# Substitutions in a nanobody against a Flavobacteriaceae cupin domain-containing protein

Target, a cupin domain-containing protein from Flavobacteriaceae: MNKNSITDIPIKGLNVTKIFTTDSTETLLISLEKGETFPTHTSPKTTLLVVLEGKIDFHIENKIVTLAKHQCYSFEKNIEHYVTAHKNSRFLIIR

Starting nanobody, numbered sequentially: DVQLQASGGGSVQAGGSLRLSCVASQNLSDDAVVGWYRQVPGSQRERVALIWEDIIFYAGSVEGRFTISRDNAKNSIYLQMNNLKPEDSAVYYCRAQDGGDYWGQGTQVTVSS

The two are predicted to dock like this:
């Protein structure tokens, strides 16, 4: 088990960090600078998004879900989505 | 443990090019997060470029000039740096996250005007 700090990398542009991985699941830490975009992609698995700090818009299926600190949102695999940041943000992707 | 060996740094005049290479001691999975970071003394490491799945991202200061690529057959990660500027001078570190978090030892890039 490794100790990690989510704030070791400053929020600049887009960063993706794998903080936990097993054979069946992974947890990614995403940092996204205010005004940046996490480009359109899909997840191969049903996914939980958890906002740790900041505020993001989650764009999926022609709708926008705004998420602030400590809010969660789940979505199904293979659906295109992208993320924009209202302010410097960190969020988890658990899948 | 995976070991990353970075190379390809050196001195070049502004407007020149360099190609950085990073060789992993073991195969990296297709979904590894790989990237290049740089650091000047007294500053935090900054992300220069990142590959994750089908996403490639560049710092705004290098977009259009730098190209990150990956050759899984050679366990290698590359950074092609074109139109180099003095502000690109830094130690460049490769990083790979694939079950663990691994950093190369760094390679110095020096761009003179």
């Amino acid at each position: 088990m490794n100790k990690n700090s989510i704030t070791d990398i400053p929020i600049k542009g887009l960063n993706v960090t794998k903080i936990f991985t097993t054979d069946s699941t992974e947890t990614l830490l995403i940092s996204l600078e205010k005004g940046e975009t996490f480009p359109t992609h899909t997840s191969p698995k049903t996914t939980l998004l958890v906002v740790l700090e900041g505020k993001i818009d989650f764009h999926i299926e022609n709708k926008i879900v705004t998420l602030a600190k400590h809010q969660c949102y789940s979505f199904e695999k293979n659906i295109e989505h992208y993320v924009t940041a209202h302010k410097n943000s960190r969020f988890l992707i658990i899948r | 443990d995976v070991q990353l060996q970075a190379s390809g740094g050196g001195s070049v005049q502004a407007g020149g090019s360099l190609r950085l290479s990073c060789v992993a001691s073991q195969n990296l999975s297709d979904d590894a997060v790989v990237g290049w970071y740089r650091q000047v003394p007294g500053s935090q490491r900054e992300r220069v470029a990142l590959i994750w799945e089908d996403i490639i991202f560049y710092a705004g200061s290098v977009e259009g000039r730098f190209t990150i690529s990956r050759d899984n057959a050679k366990n290698s990660i590359y950074l092609q740096m074109n139109n180099l500027k003095p502000e690109d001078s830094a130690v460049y570190y490769c990083r790979a996250q694939d079950g663990g978090d691994y950093w190369g030892q760094g390679t110095q890039v020096t761009v003179s005007s």

All structures and outcomes here are computer predictions, and none was measured experimentally.

## Step 1: aspartate 31 to phenylalanine, arginine 95 to glutamine

This variant scored far below the starting design. Binder Asp31 in CDR1 had formed a salt bridge and a backbone hydrogen bond with target Lys18, while binder Arg95 only grazed the target. Phenylalanine cannot pair with a charge, which may have mattered, but the variant had no reliable pose to inspect.

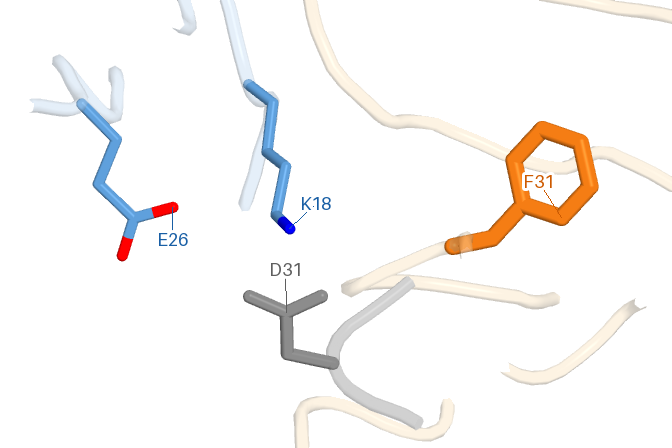
Aspartate 31 to phenylalanine on the earlier pose, with the old side chain gray, the new one orange, and target Lys18 and Glu26 blue. Only one of the repeated predictions is pictured each time, with dashes for its possible hydrogen bonds; a bond that most other predictions lack is treated as absent in the text.

## Step 2: aspartate 31 to asparagine, leucine 50 to valine, glutamate 53 to arginine

The trio was predicted to be severely damaging, and its placement was uncertain. It removed the acids paired with target Lys18 and Arg95 and shortened a side chain resting on target Val16. Arginine at binder position 53 might also have repelled target Arg95.

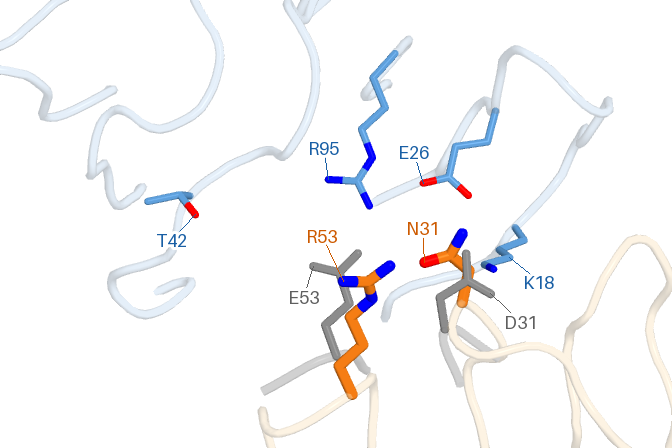
Aspartate 31 to asparagine and glutamate 53 to arginine on the earlier pose, near target Lys18, Glu26 and Arg95.

## Step 3: leucine 50 to methionine, glycine 99 to alanine

This pair outperformed the start in silico and became the running best. Binder Met50 in CDR2 reached target Leu14 as well as Val16, while binder Ala99 made no lasting contact. The longer, flexible methionine plausibly covered this hydrophobic strand better, although neither substitution was tested alone.

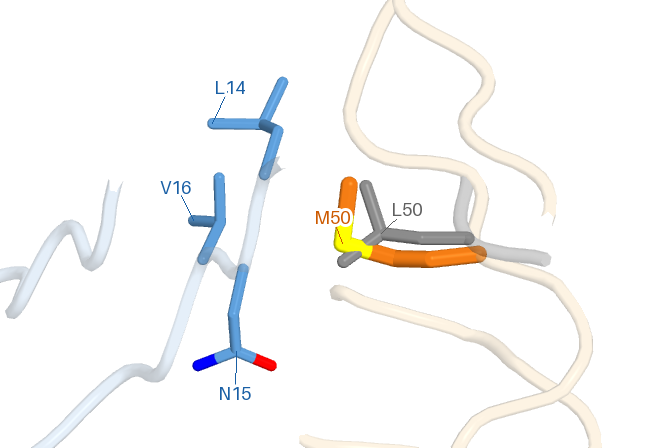
Leucine 50 to methionine beside target Leu14, Asn15 and Val16.

## Step 4: methionine 50 to leucine, phenylalanine 57 to asparagine

The result was a poorer predicted binder than the running best. Binder Leu50 only skimmed target Leu14 and Val16, and binder Asn57 touched target Leu14 but missed Gly13, which the ring had covered. Thinner nonpolar packing was a likely cause.

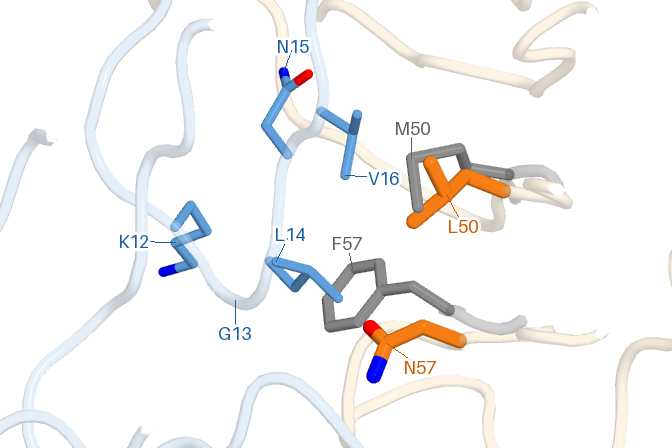
Methionine 50 to leucine and phenylalanine 57 to asparagine along target Lys12 to Val16.

## Step 5: aspartate 31 to tyrosine, phenylalanine 57 to methionine

These substitutions scored far below the running best. They removed the charge facing target Lys18 and the ring over target Gly13 and Leu14. With no dependable pose, the new contacts remained unknown.

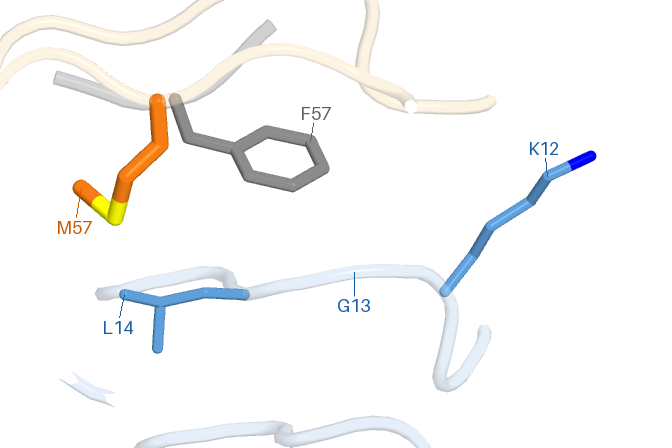
Phenylalanine 57 to methionine near target Lys12, Gly13 and Leu14.

## Step 6: valine 33 to phenylalanine, phenylalanine 57 to serine

The variant underperformed in silico and could not be placed with confidence. Binder Val33 had nestled against target Val16 and Lys18, where phenylalanine may have been too bulky. Serine offered little surface to cover target Gly13 and Leu14.

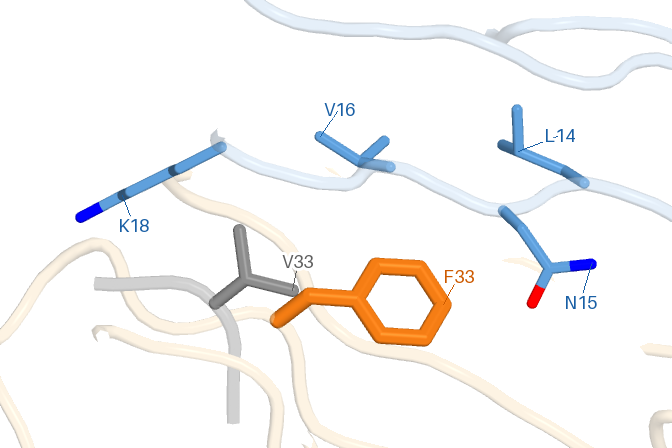
Valine 33 to phenylalanine facing target Leu14, Val16 and Lys18.

## Step 7: alanine 32 to leucine, methionine 50 to asparagine

A much poorer predicted binder resulted, with no trustworthy pose. Binder Ala32 had merely brushed target Lys18, whereas binder Met50 had lain across target Leu14 and Val16. A short polar amide probably suited that greasy patch badly, though the larger leucine could also have interfered.

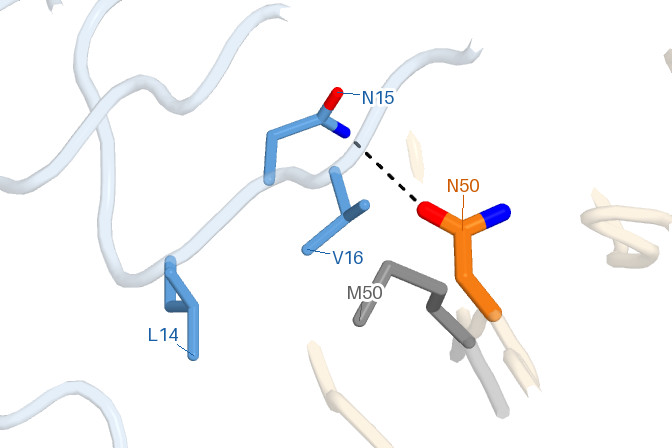
Methionine 50 to asparagine beside target Leu14, Asn15 and Val16.

## Step 8: serine 29 to aspartate, aspartate 31 to glutamate, phenylalanine 57 to methionine

Together these scored below the running best. Binder Glu31 kept the backbone hydrogen bond to target Lys18, but its longer side chain paired with target Arg95 instead. Binder Met57 lost target Gly13, and binder position 29 still made no steady contact. Either the redirected charge or the missing ring could have been responsible.

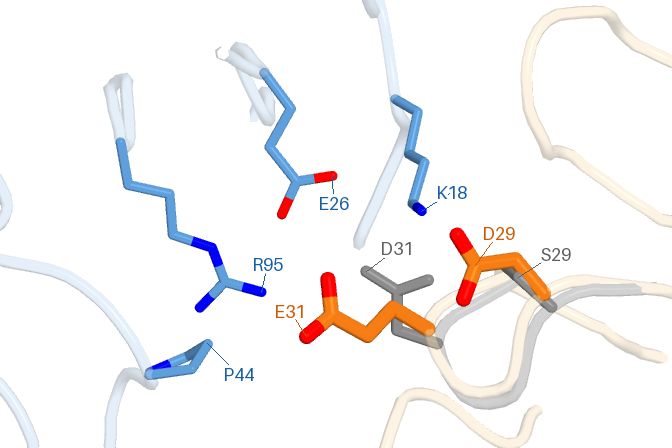
Serine 29 to aspartate and aspartate 31 to glutamate with target Lys18, Glu26 and Arg95.

## Step 9: aspartate 31 to glutamate, aspartate 98 to alanine

The combination was predicted to be highly damaging and left the pose unresolved. Both binder aspartates had been near target Lys18, Asp31 in a salt bridge and CDR3's Asp98 in glancing contact. Changing both may have left that lysine without a well-placed acid.

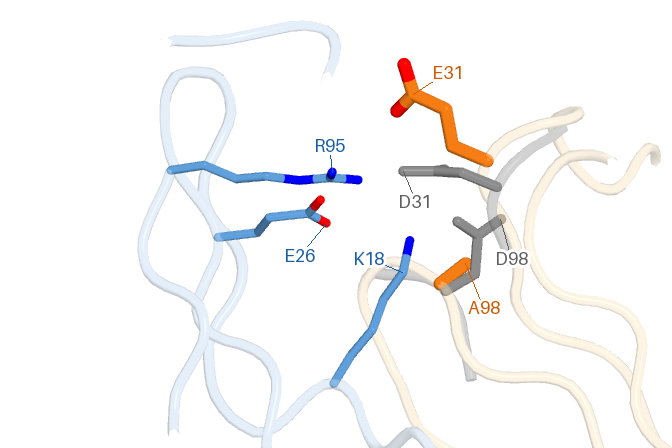
Aspartate 31 to glutamate and aspartate 98 to alanine with target Lys18, Glu26 and Arg95.

## Step 10: phenylalanine 57 to tryptophan, glutamine 97 to asparagine

This design scored far above the running best and replaced it. Binder Trp57 laid a broader ring on target Gly13 and Leu14, a sensible fit because glycine leaves the backbone exposed. The shorter binder Asn97 stayed against target Thr17 and hydrogen-bonded to the backbone of target Lys18.

Elsewhere, binder Asp98 gained a salt bridge to target Lys18, and framework Arg47 bonded to the target backbone at Lys12 and Leu14. The interface seemed to settle more closely, though neither substitution could be credited alone.

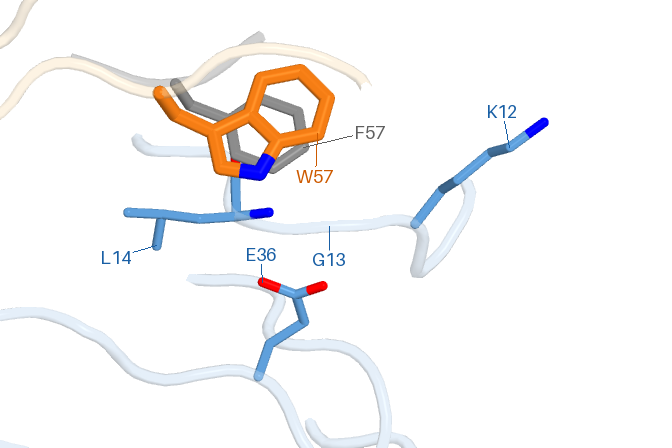
Phenylalanine 57 to tryptophan with target Lys12, Gly13, Leu14 and Glu36.

## Step 11: aspartate 31 to isoleucine, aspartate 54 to glutamine, isoleucine 55 to valine

The set was predicted to be advantageous, and all three were carried forward. Binder Gln54 rested on target His41 and hydrogen-bonded to the side chain and backbone of target Thr42, where aspartate had made no stable contact. Binder Val55 preserved the packing on target Phe38, Pro39 and His41.

Binder Ile31 gave up target Lys18. That was perhaps affordable because binder Asp98 now supplied the salt bridge, and it also removed a negative charge near target Glu26.

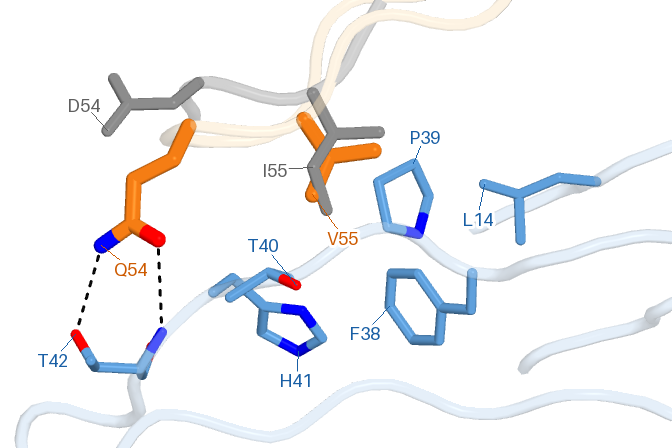
Aspartate 54 to glutamine and isoleucine 55 to valine along target Phe38 to Thr42.

## Step 12: aspartate 98 to alanine, alanine 99 to valine

This pair badly underperformed the new running best in silico. Target Lys18 lost both its salt bridge with binder position 98 and its backbone-to-backbone hydrogen bond with position 99. Alanine carries no charge, and branched valine may have displaced the loop.

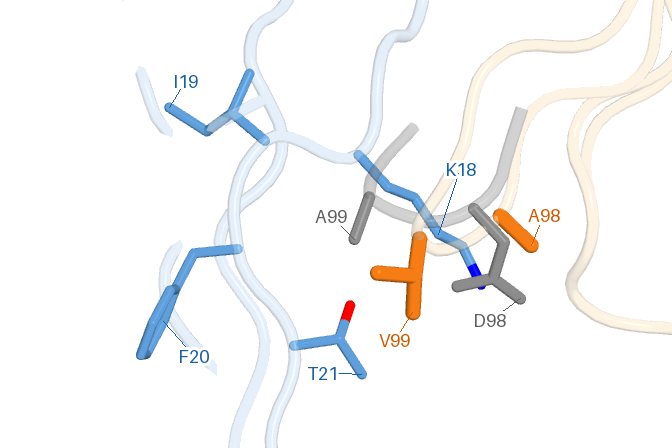
Aspartate 98 to alanine and alanine 99 to valine along target Lys18 to Thr21.

## Step 13: valine 33 to asparagine, tryptophan 57 to phenylalanine

The variant was a far poorer predicted binder. Binder Asn33 traded packing on target Val16 for a hydrogen bond to its backbone, possibly too little return for burying an amide. Binder Phe57 still covered target Gly13 and Leu14 and added Glu36, but binder Arg47 lost its bond to target Lys12.

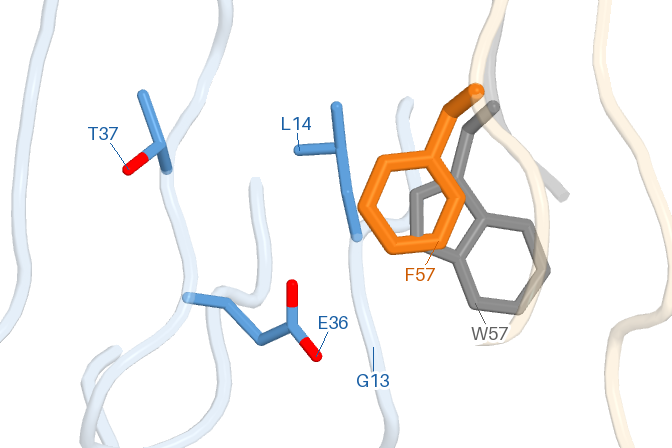
Tryptophan 57 to phenylalanine with target Gly13, Leu14 and Glu36.

## Step 14: asparagine 97 to tyrosine, aspartate 98 to glutamate

The design scored far below the running best, without a credible pose. The original short side chains had fitted against target Thr17 and Lys18. Glutamate preserved the charge, so added length or bulk was the likelier problem.

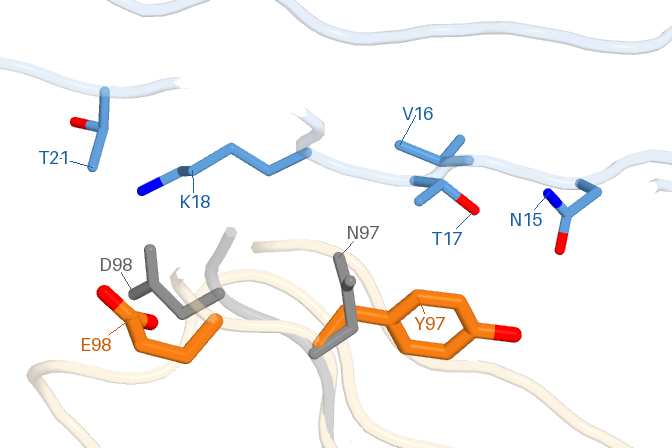
Asparagine 97 to tyrosine and aspartate 98 to glutamate on the earlier pose, near target Thr17 and Lys18.

## Step 15: asparagine 97 to tyrosine, glycine 100 to asparagine

Heavy damage was predicted for this pair. Binder Tyr97 hydrogen-bonded to target Asn15 and the Val16 backbone instead of Lys18, and binder Asn100 found no steady partner. Binder Met50 also slipped off target Asn15 and Val16, suggesting that the new bonds came at the expense of fit.

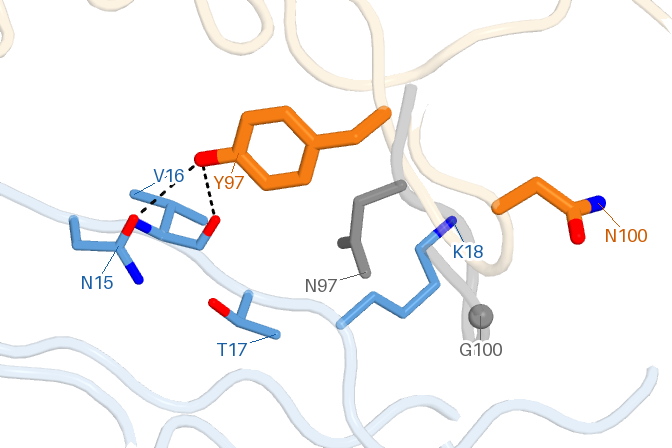
Asparagine 97 to tyrosine and glycine 100 to asparagine along target Asn15 to Lys18.

## Step 16: arginine 95 to tyrosine, aspartate 98 to arginine

In silico, this variant underperformed by a wide margin and had no reliable placement. Binder Arg95 had hydrogen-bonded to target Thr17. Replacing it risked that bond, while the charge reversal at binder position 98 probably repelled target Lys18.

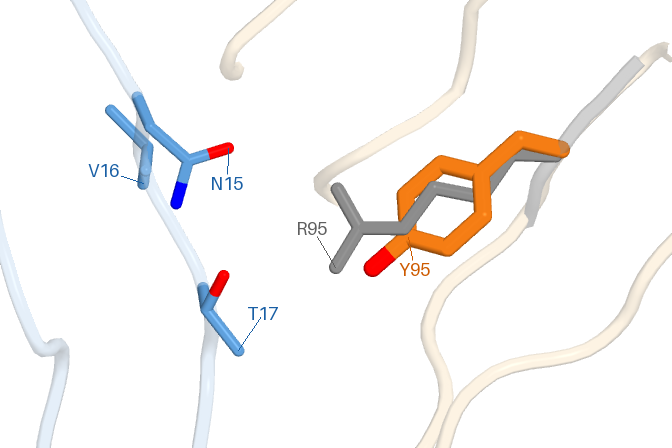
Binder arginine 95 to tyrosine on the earlier pose, beside target Asn15, Val16 and Thr17.

## Step 17: valine 55 to leucine, aspartate 98 to glutamate, glycine 100 to aspartate

These three scored far below the running best. Binder Leu55 kept target His41 but lost Phe38 and Pro39, and neighbouring binder Gln54 lost part of its hold. Neither new acid paired with target Lys18, suggesting that placement mattered more than total negative charge.

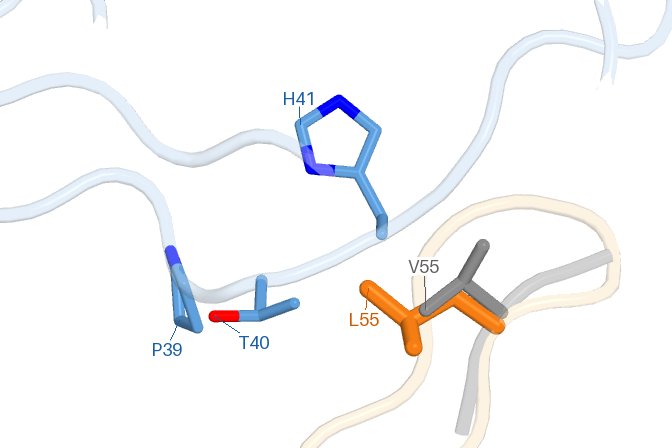
Valine 55 to leucine near target Pro39, Thr40 and His41, with the old binder laid onto the new pose.

## The overall best design

The design from step 11 finished best and was a far better predicted binder than the start: DVQLQASGGGSVQAGGSLRLSCVASQNLSDIAVVGWYRQVPGSQRERVAMIWEQVIWYAGSVEGRFTISRDNAKNSIYLQMNNLKPEDSAVYYCRANDAGDYWGQGTQVTVSS

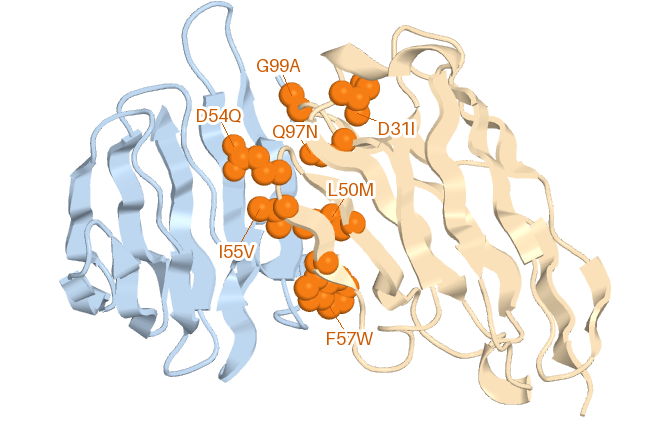
The final complex, with the target pale blue, the binder pale orange and side chains that differ from the start as orange spheres.

## What this target wants from a binder

The predictions favored hydrophobic cover over target Gly13, Leu14 and Val16, from a broad ring at binder position 57, methionine at 50 and compact valine at 33. Binder Trp52, never varied, and Val55 covered target Phe38 and His41. Polar support came from binder Gln54 at target Thr42, binder Glu53 at target Arg95, and binder Arg47 along target Lys12, Leu14 and Asn15.

Around target Thr17 and Lys18, they favored a closely fitted CDR3: Arg95 and Asn97 for hydrogen bonds, Asp98 for the salt bridge and small Ala99 for backbone pairing. With that in place, binder position 31 appeared not to need an acid.

They disfavored enlarging binder residues 97 to 100, removing or reversing the charge at 98, and putting polar side chains at 33, 50 or 57. Every step combined substitutions, so these preferences for single positions remain inferences.